The target is a bacterial BrnT family toxin: MYDWDDAKREWTLETRGLDFADMDRFDWESALVANDGRADYGEVRFVAIGLLDGETCVVCYTHRGAGIRIISLRKASRKERNLYHGT

The starting binder is a nanobody, numbered sequentially along its chain: QVQLVESGGGLVQTGDSLRLSCAASGRTSNIFTMGWFRQAPGKERELVAAIIWFLGRTYYADFAKGRFTISRDNAKNMLYLRMSSLKPEDTAVYYCAANVAGIGVLREGDVDYWGQGTQVTVSS

Backbone model:
Amino acid sequence: MYDWDDAKREWTLETRGLDFADMDRFDWESALVANDGRADYGEVRFVAIGLLDGETCVVCYTHRGAGIRIISLRKASRKERNLYHGT
Amino acid sequence: QVQLVESGGGLVQTGDSLRLSCAASGRTSNIFTMGWFRQAPGKERELVAAIIWFLGRTYYADFAKGRFTISRDNAKNMLYLRMSSLKPEDTAVYYCAANVAGIGVLREGDVDYWGQGTQVTVSS
């Protein structure tokens, strides 16, 4: 279902306190998804703003086979929180 | 582009079960959510159920909980709706719907692709 680079997962956990594995608890139902607009390496990337354990987070991902590959996970900026909560 | 084609509608009796199918073709790899809407005569089109495609996580309108099951076959790009314990008030045109972006709950306004619809009629 979810895939990722293990080194990136460890780095994100160490530096941001966020674990890609916690995406099982991401609220996709309420998430706002947009195309990233940057088609790097022939792959279309998507950005989702949504709730992870009550925290507004931003996940960048791409579609891979029947699932998605998590590229990055971070807390939302003030602007992104305002966009998400104002919709 | 994505094309959606529904099948499986028909005339059934109260209490019967029926399975609707939706075949997706074209650029389907980027679909975020797929789902079913229905429109009864004289009523607004309403969400029945949706599934976040890559995750398989489902959600249902209140009237569908316990009676309807949405499912997918990723390999065949097929979406299904199994309807059981059908009632006359379930009579409607049922539409397959998909978005690439938008809100995961799949609002009508976020739908990027619609099927042509399949009629379900439930007699007393």

All structures and changes in binding here are computed predictions, not laboratory measurements.

Problem: The binder's I103, in CDR3, rests against the target's S30. In predicted binding, is I103N an improvement or a regression?

Solution: A regression, so the starting sequence remains the working design. The variant cannot be placed reliably on the target, leaving no contacts to explain the loss.

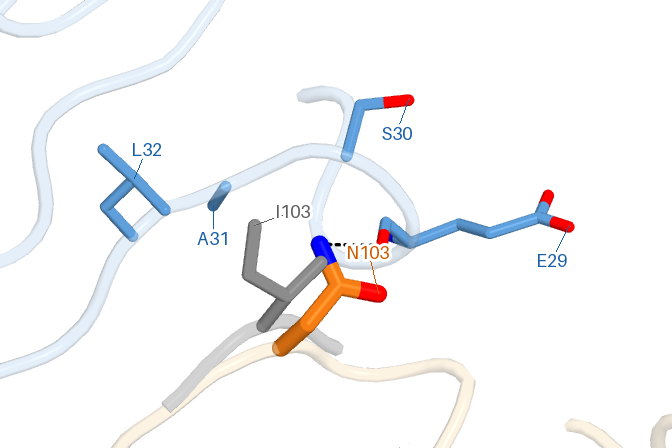
I103N near the target's E29, S30, A31 and L32, with the old side chain gray, the new one orange and target residues blue. These views use one predicted model apiece and draw its polar contacts as dashes; the discussion ignores those that don't recur across predictions.

Problem: Y59, in CDR2, touches the target's E29, while the backbone of G104 hydrogen-bonds to the target's backbone at E29 and A31. Does Y59R/G104L sacrifice predicted binding strength?

Solution: Yes, a great deal, and no dependable pose emerges. Leucine may crowd a backbone pairing that glycine allows, though either mutation could be responsible.

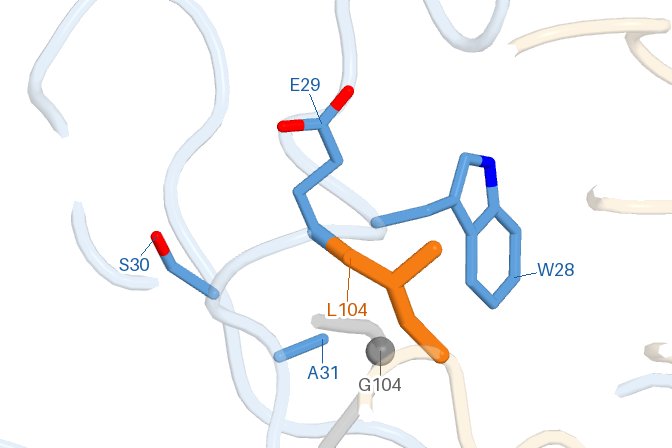
G104L beside the target's W28, E29, S30 and A31.

Problem: G102, in CDR3, forms a backbone-to-backbone hydrogen bond with V33 on a target strand. With G102D, is modelled binding tightened or loosened?

Solution: Greatly loosened, by the look of it. The binder's placement becomes uncertain; plausibly, such a close approach to the strand leaves little room for a side chain.

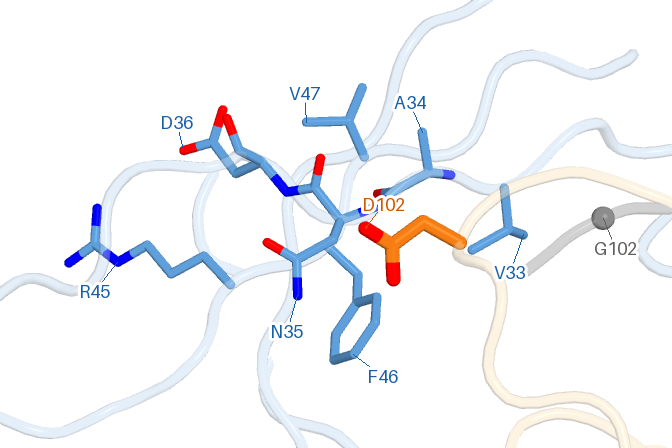
G102D laid onto the earlier design's pose, near target residues including V33, A34 and F46.

Problem: N30, in CDR1, lies against the target's F46 and H63. How is N30V expected to fare against the working design?

Solution: It fares far worse, with no settled pose. Valine branches close to the backbone and may fit this loop poorly, even beside aromatic target residues.

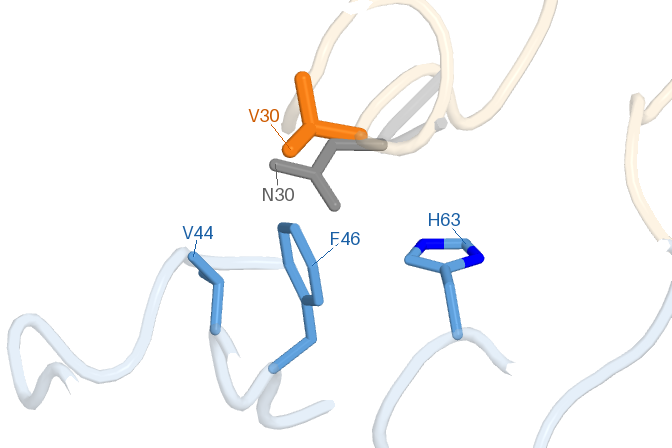
N30V with the target's V44, F46 and H63.

Problem: V100, in CDR3, only grazes the target's V33 and F46. What is the likely effect of V100E?

Solution: A predicted gain in binding, and V100E joins the working design. E100 settles against the target's F46, perhaps because the longer side chain brings its methylene groups within reach of the ring.

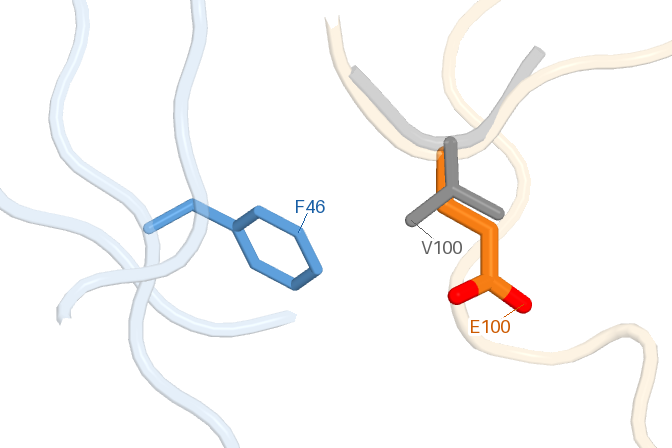
V100E beside the target's F46.

Problem: R57, in CDR2, lies along the target's E29 and forms a salt bridge with it. Is R57F a predicted improvement or a regression?

Solution: A large regression, with no trustworthy pose. Phenylalanine cannot pair with a carboxylate, so losing the salt bridge is a likely cause.

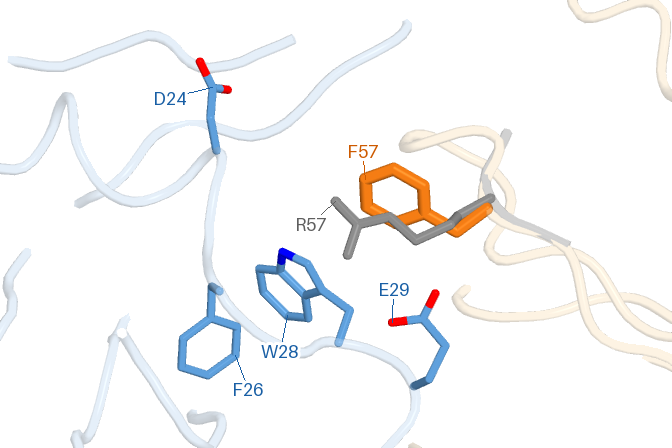
R57F laid onto the earlier design's pose, with the target's D24, F26, W28 and E29.

Problem: F32, in CDR1, contacts the target's W28 and V33, and the binder's L55, in CDR2, also meets that tryptophan. Does F32L/L55F sacrifice computed binding strength?

Solution: Yes, heavily, and the complex is no longer modelled with confidence. Both positions stay hydrophobic, which suggests that shape matters around the target's W28.

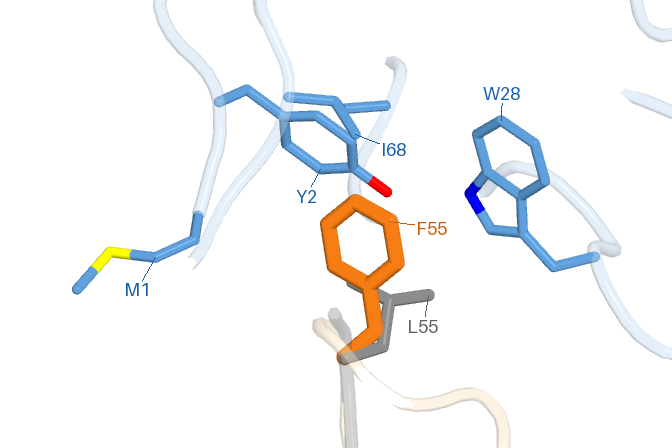
L55F laid onto the earlier design's pose, with the target's M1, Y2, W28 and I68.

Problem: S29, in CDR1, brushes the target's H63, and I103 now leans on the target's L32. With S29D/I103L, is predicted binding tightened or loosened?

Solution: Loosened considerably. D29 still brushes the target's H63 and L103 still meets its L32, so the contacts do not explain the loss.

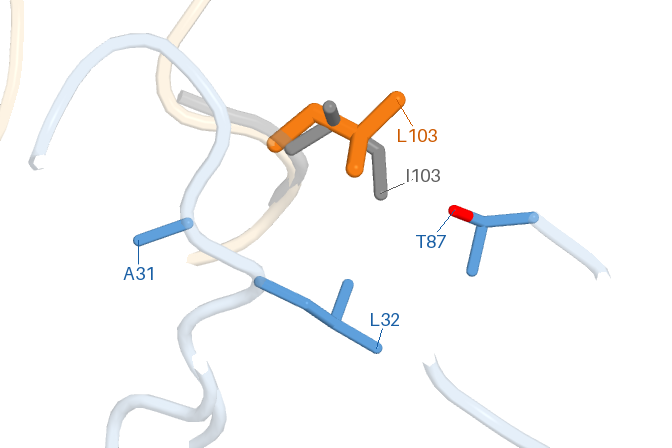
I103L with the target's A31, L32 and T87.

Problem: N30 sits against the target's F46 and H63, and F32 against its W28 and V33. How does N30T/F32Y fare in the prediction?

Solution: Far worse. Both residues keep their partners, and Y32 adds a hydrogen bond to the backbone of the target's W28. Burying a hydroxyl or branching at position 30 might carry a cost, but this round cannot separate them.

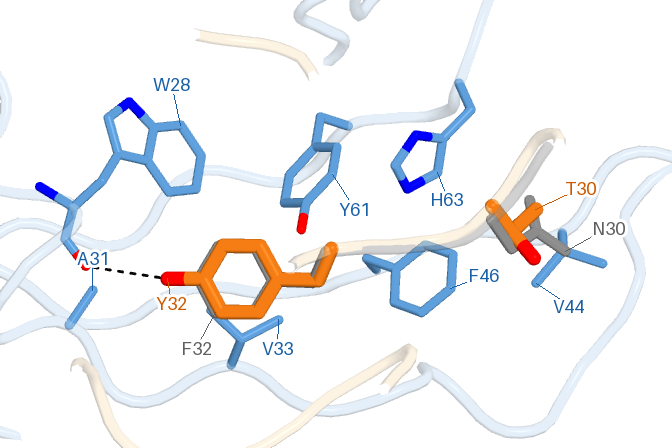
N30T/F32Y among target residues including W28, V33, F46 and H63.

Problem: L55 touches the target's W28, and R57 holds its salt bridge to the target's E29. What is the likely effect of L55V/R57Y?

Solution: A large predicted loss, without a reliable pose. As with R57F, the positive charge is gone, and the shorter valine may also fall short of the tryptophan.

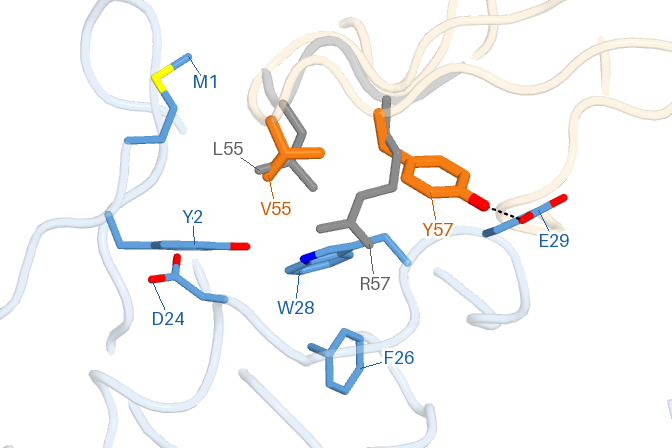
L55V/R57Y near target residues including W28 and E29.

Problem: I103 rests on the target's L32. In modelled binding, is I103R an improvement or a regression over the working design?

Solution: An improvement, carried forward alongside V100E. R103 keeps the contact with L32 and also touches and hydrogen-bonds to the target's T87, although the binder's A101 leaves the target's A34. Arginine's long stem probably preserves the packing while its tip reaches a polar partner.

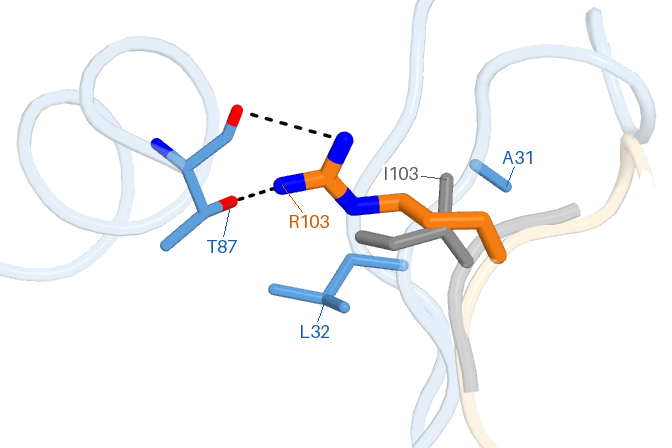
I103R with the target's A31, L32 and T87.

Problem: F32 contacts the target's W28 and V33, and G102 pairs with the backbone of that valine. Does F32I/G102Y sacrifice predicted binding strength?

Solution: Yes, severely, and the pose is uncertain. Removing the ring at 32, crowding the strand at 102, or both could account for it.

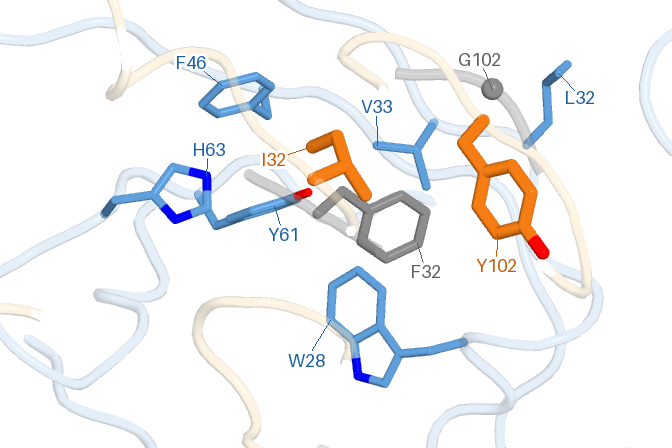
F32I/G102Y among target residues including W28, L32 and V33.

Problem: G56, in CDR2, has no lasting contact with the target, whereas G102 bonds to its backbone at V33. With G56D/G102T, is computed binding tightened or loosened?

Solution: Much loosened, with no clear placement of the binder. This fits a need for glycine at 102, although G56D may contribute.

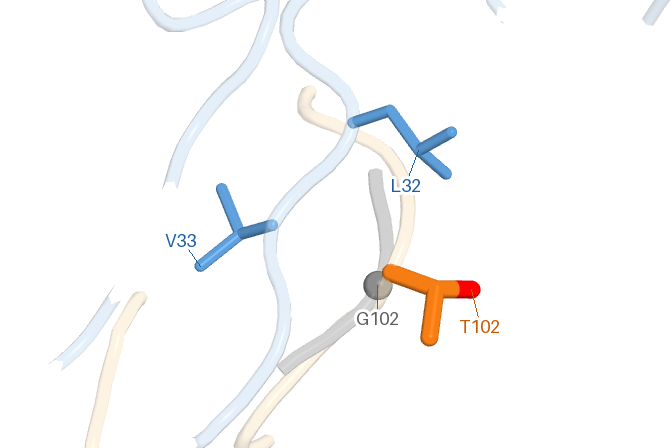
G102T beside the target's L32 and V33.

Problem: I52, in CDR2, nestles against the target's W28 and E29, while R103 touches the target's L32 and hydrogen-bonds to its T87. How is I52V/R103Y expected to fare?

Solution: Far worse, and no convincing pose is found. Valine may leave a gap, and rigid tyrosine may be unable to follow arginine's path.

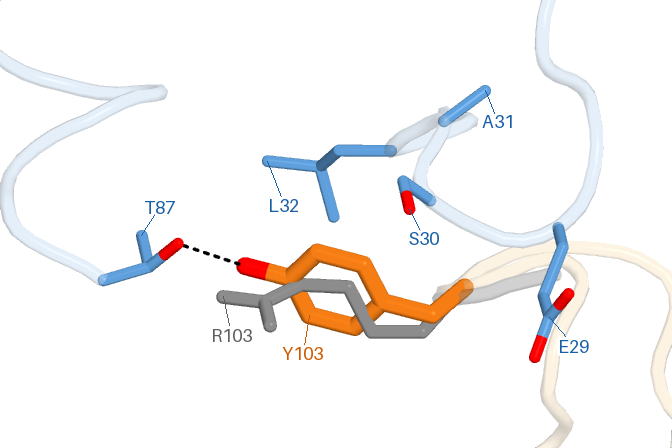
R103Y near target residues including L32 and T87.

Problem: The backbone of S29 now hydrogen-bonds to the target's H63, and F54, in CDR2, sits among the target's W28, H63, G67 and I68. What is the likely effect of S29N/F54Q?

Solution: A large loss in predicted binding. N29 keeps the bond. Q54 retains the target's H63 and I68 and hydrogen-bonds to its backbone at G65 and G67, but leaves W28. Elsewhere, the binder's L55 and R103 gain the target's I68 and Y84 respectively, while N30 loses the target's F46 and H63, and R57 its packing against E29. The new polar bonds seem a poor substitute for aromatic packing, though F54Q is not tested alone.

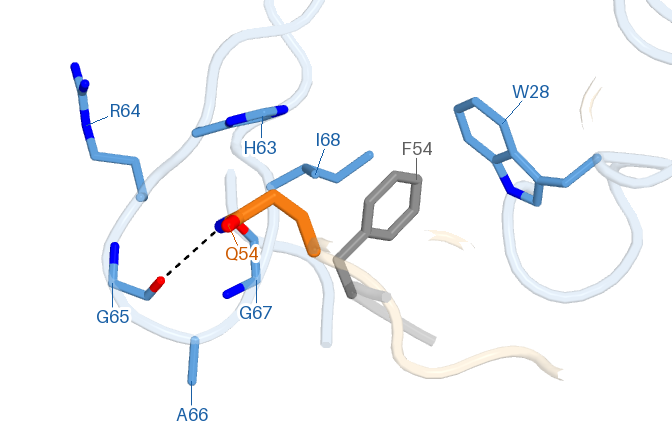
F54Q among target residues including W28, H63, G65, G67 and I68.

Problem: I52 fits against the target's W28 and E29. Is I52L a predicted improvement or a regression?

Solution: A large regression. L52 keeps only W28, the binder's F54 loses that tryptophan, and N30 parts from the target's F46 and H63, although L55 gains the target's I68. Moving a methyl branch appears enough to unsettle the neighboring loops.

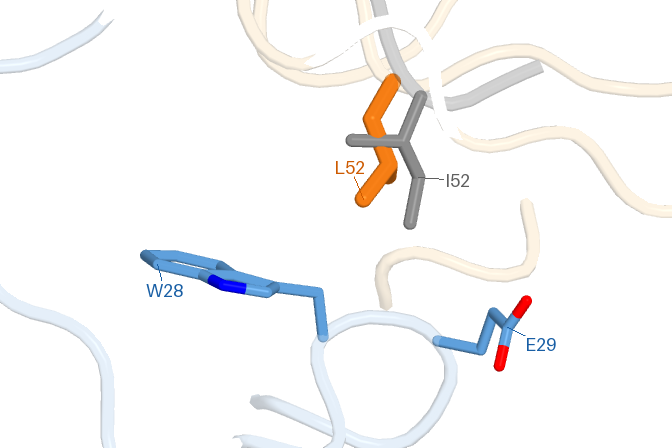
I52L beside the target's W28 and E29.

Problem: S29 hydrogen-bonds through its backbone to the target's H63, and Y59 by now has no consistent target contact. Does S29D/Y59L sacrifice modelled binding strength?

Solution: No, predicted strength improves, and both mutations are kept. D29 only skims the target's H63, while L59 rests against its E29. The binder's A101 gains the target's V33, and V105 stops packing against E29. Leucine may fit better here, but neither mutation is isolated. The result also hints that I103L drove the loss with S29D/I103L, though the backgrounds differ.

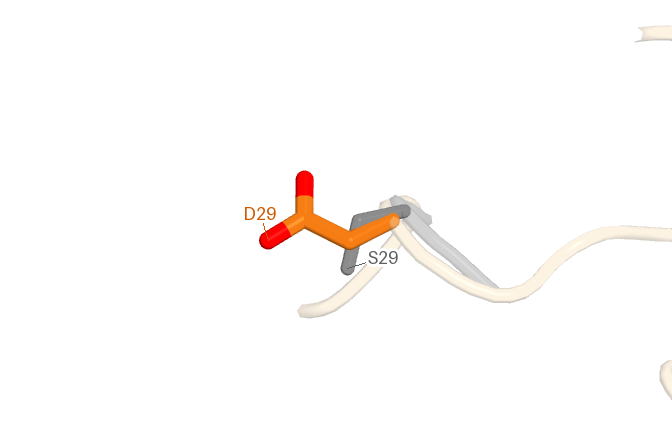
S29D, with no target residue close enough to be drawn.

The best design overall, S29D/Y59L/V100E/I103R, is predicted to bind far better than the start: QVQLVESGGGLVQTGDSLRLSCAASGRTDNIFTMGWFRQAPGKERELVAAIIWFLGRTLYADFAKGRFTISRDNAKNMLYLRMSSLKPEDTAVYYCAANEAGRGVLREGDVDYWGQGTQVTVSS

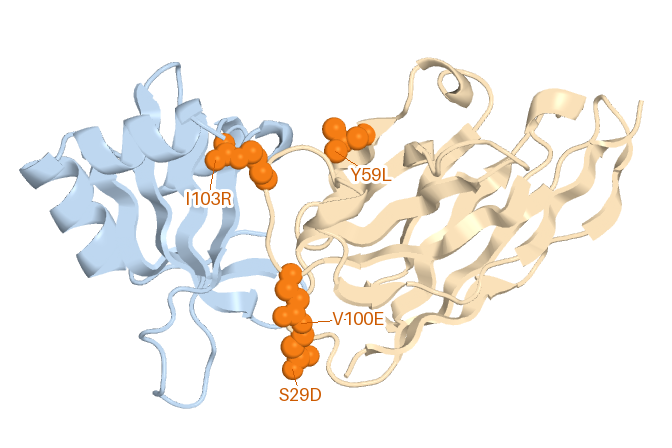
The final complex, with the target pale blue, the binder pale orange and the side chains of S29D/Y59L/V100E/I103R as orange spheres.

The predictions favor a binder that surrounds the target's W28 with closely fitted hydrophobic side chains: aromatic F32 and F54, and aliphatic I52 and L55. They also favor backbone pairing from the binder's G102, G104 and V105 to the target's V33, A31 and E29, with the clearest case for glycine at 102.

Around this core, they favor asparagine at 30 and glutamate at 100 against the target's F46, and arginine at 103, which in the final model spans the target's L32 and T87 and hydrogen-bonds to its backbone at L83 and Y84. Leucine at 59, tested only with aspartate at 29, suits the target's E29. Arginine at 57 is worth keeping, although its salt bridge is not among the final contacts.

The changes to avoid are side chains added along the paired backbone, aromatic rings at 57, beta-branching at 30, and reshaping of the cluster around the target's W28, where even a conservative mutation is predicted to be costly.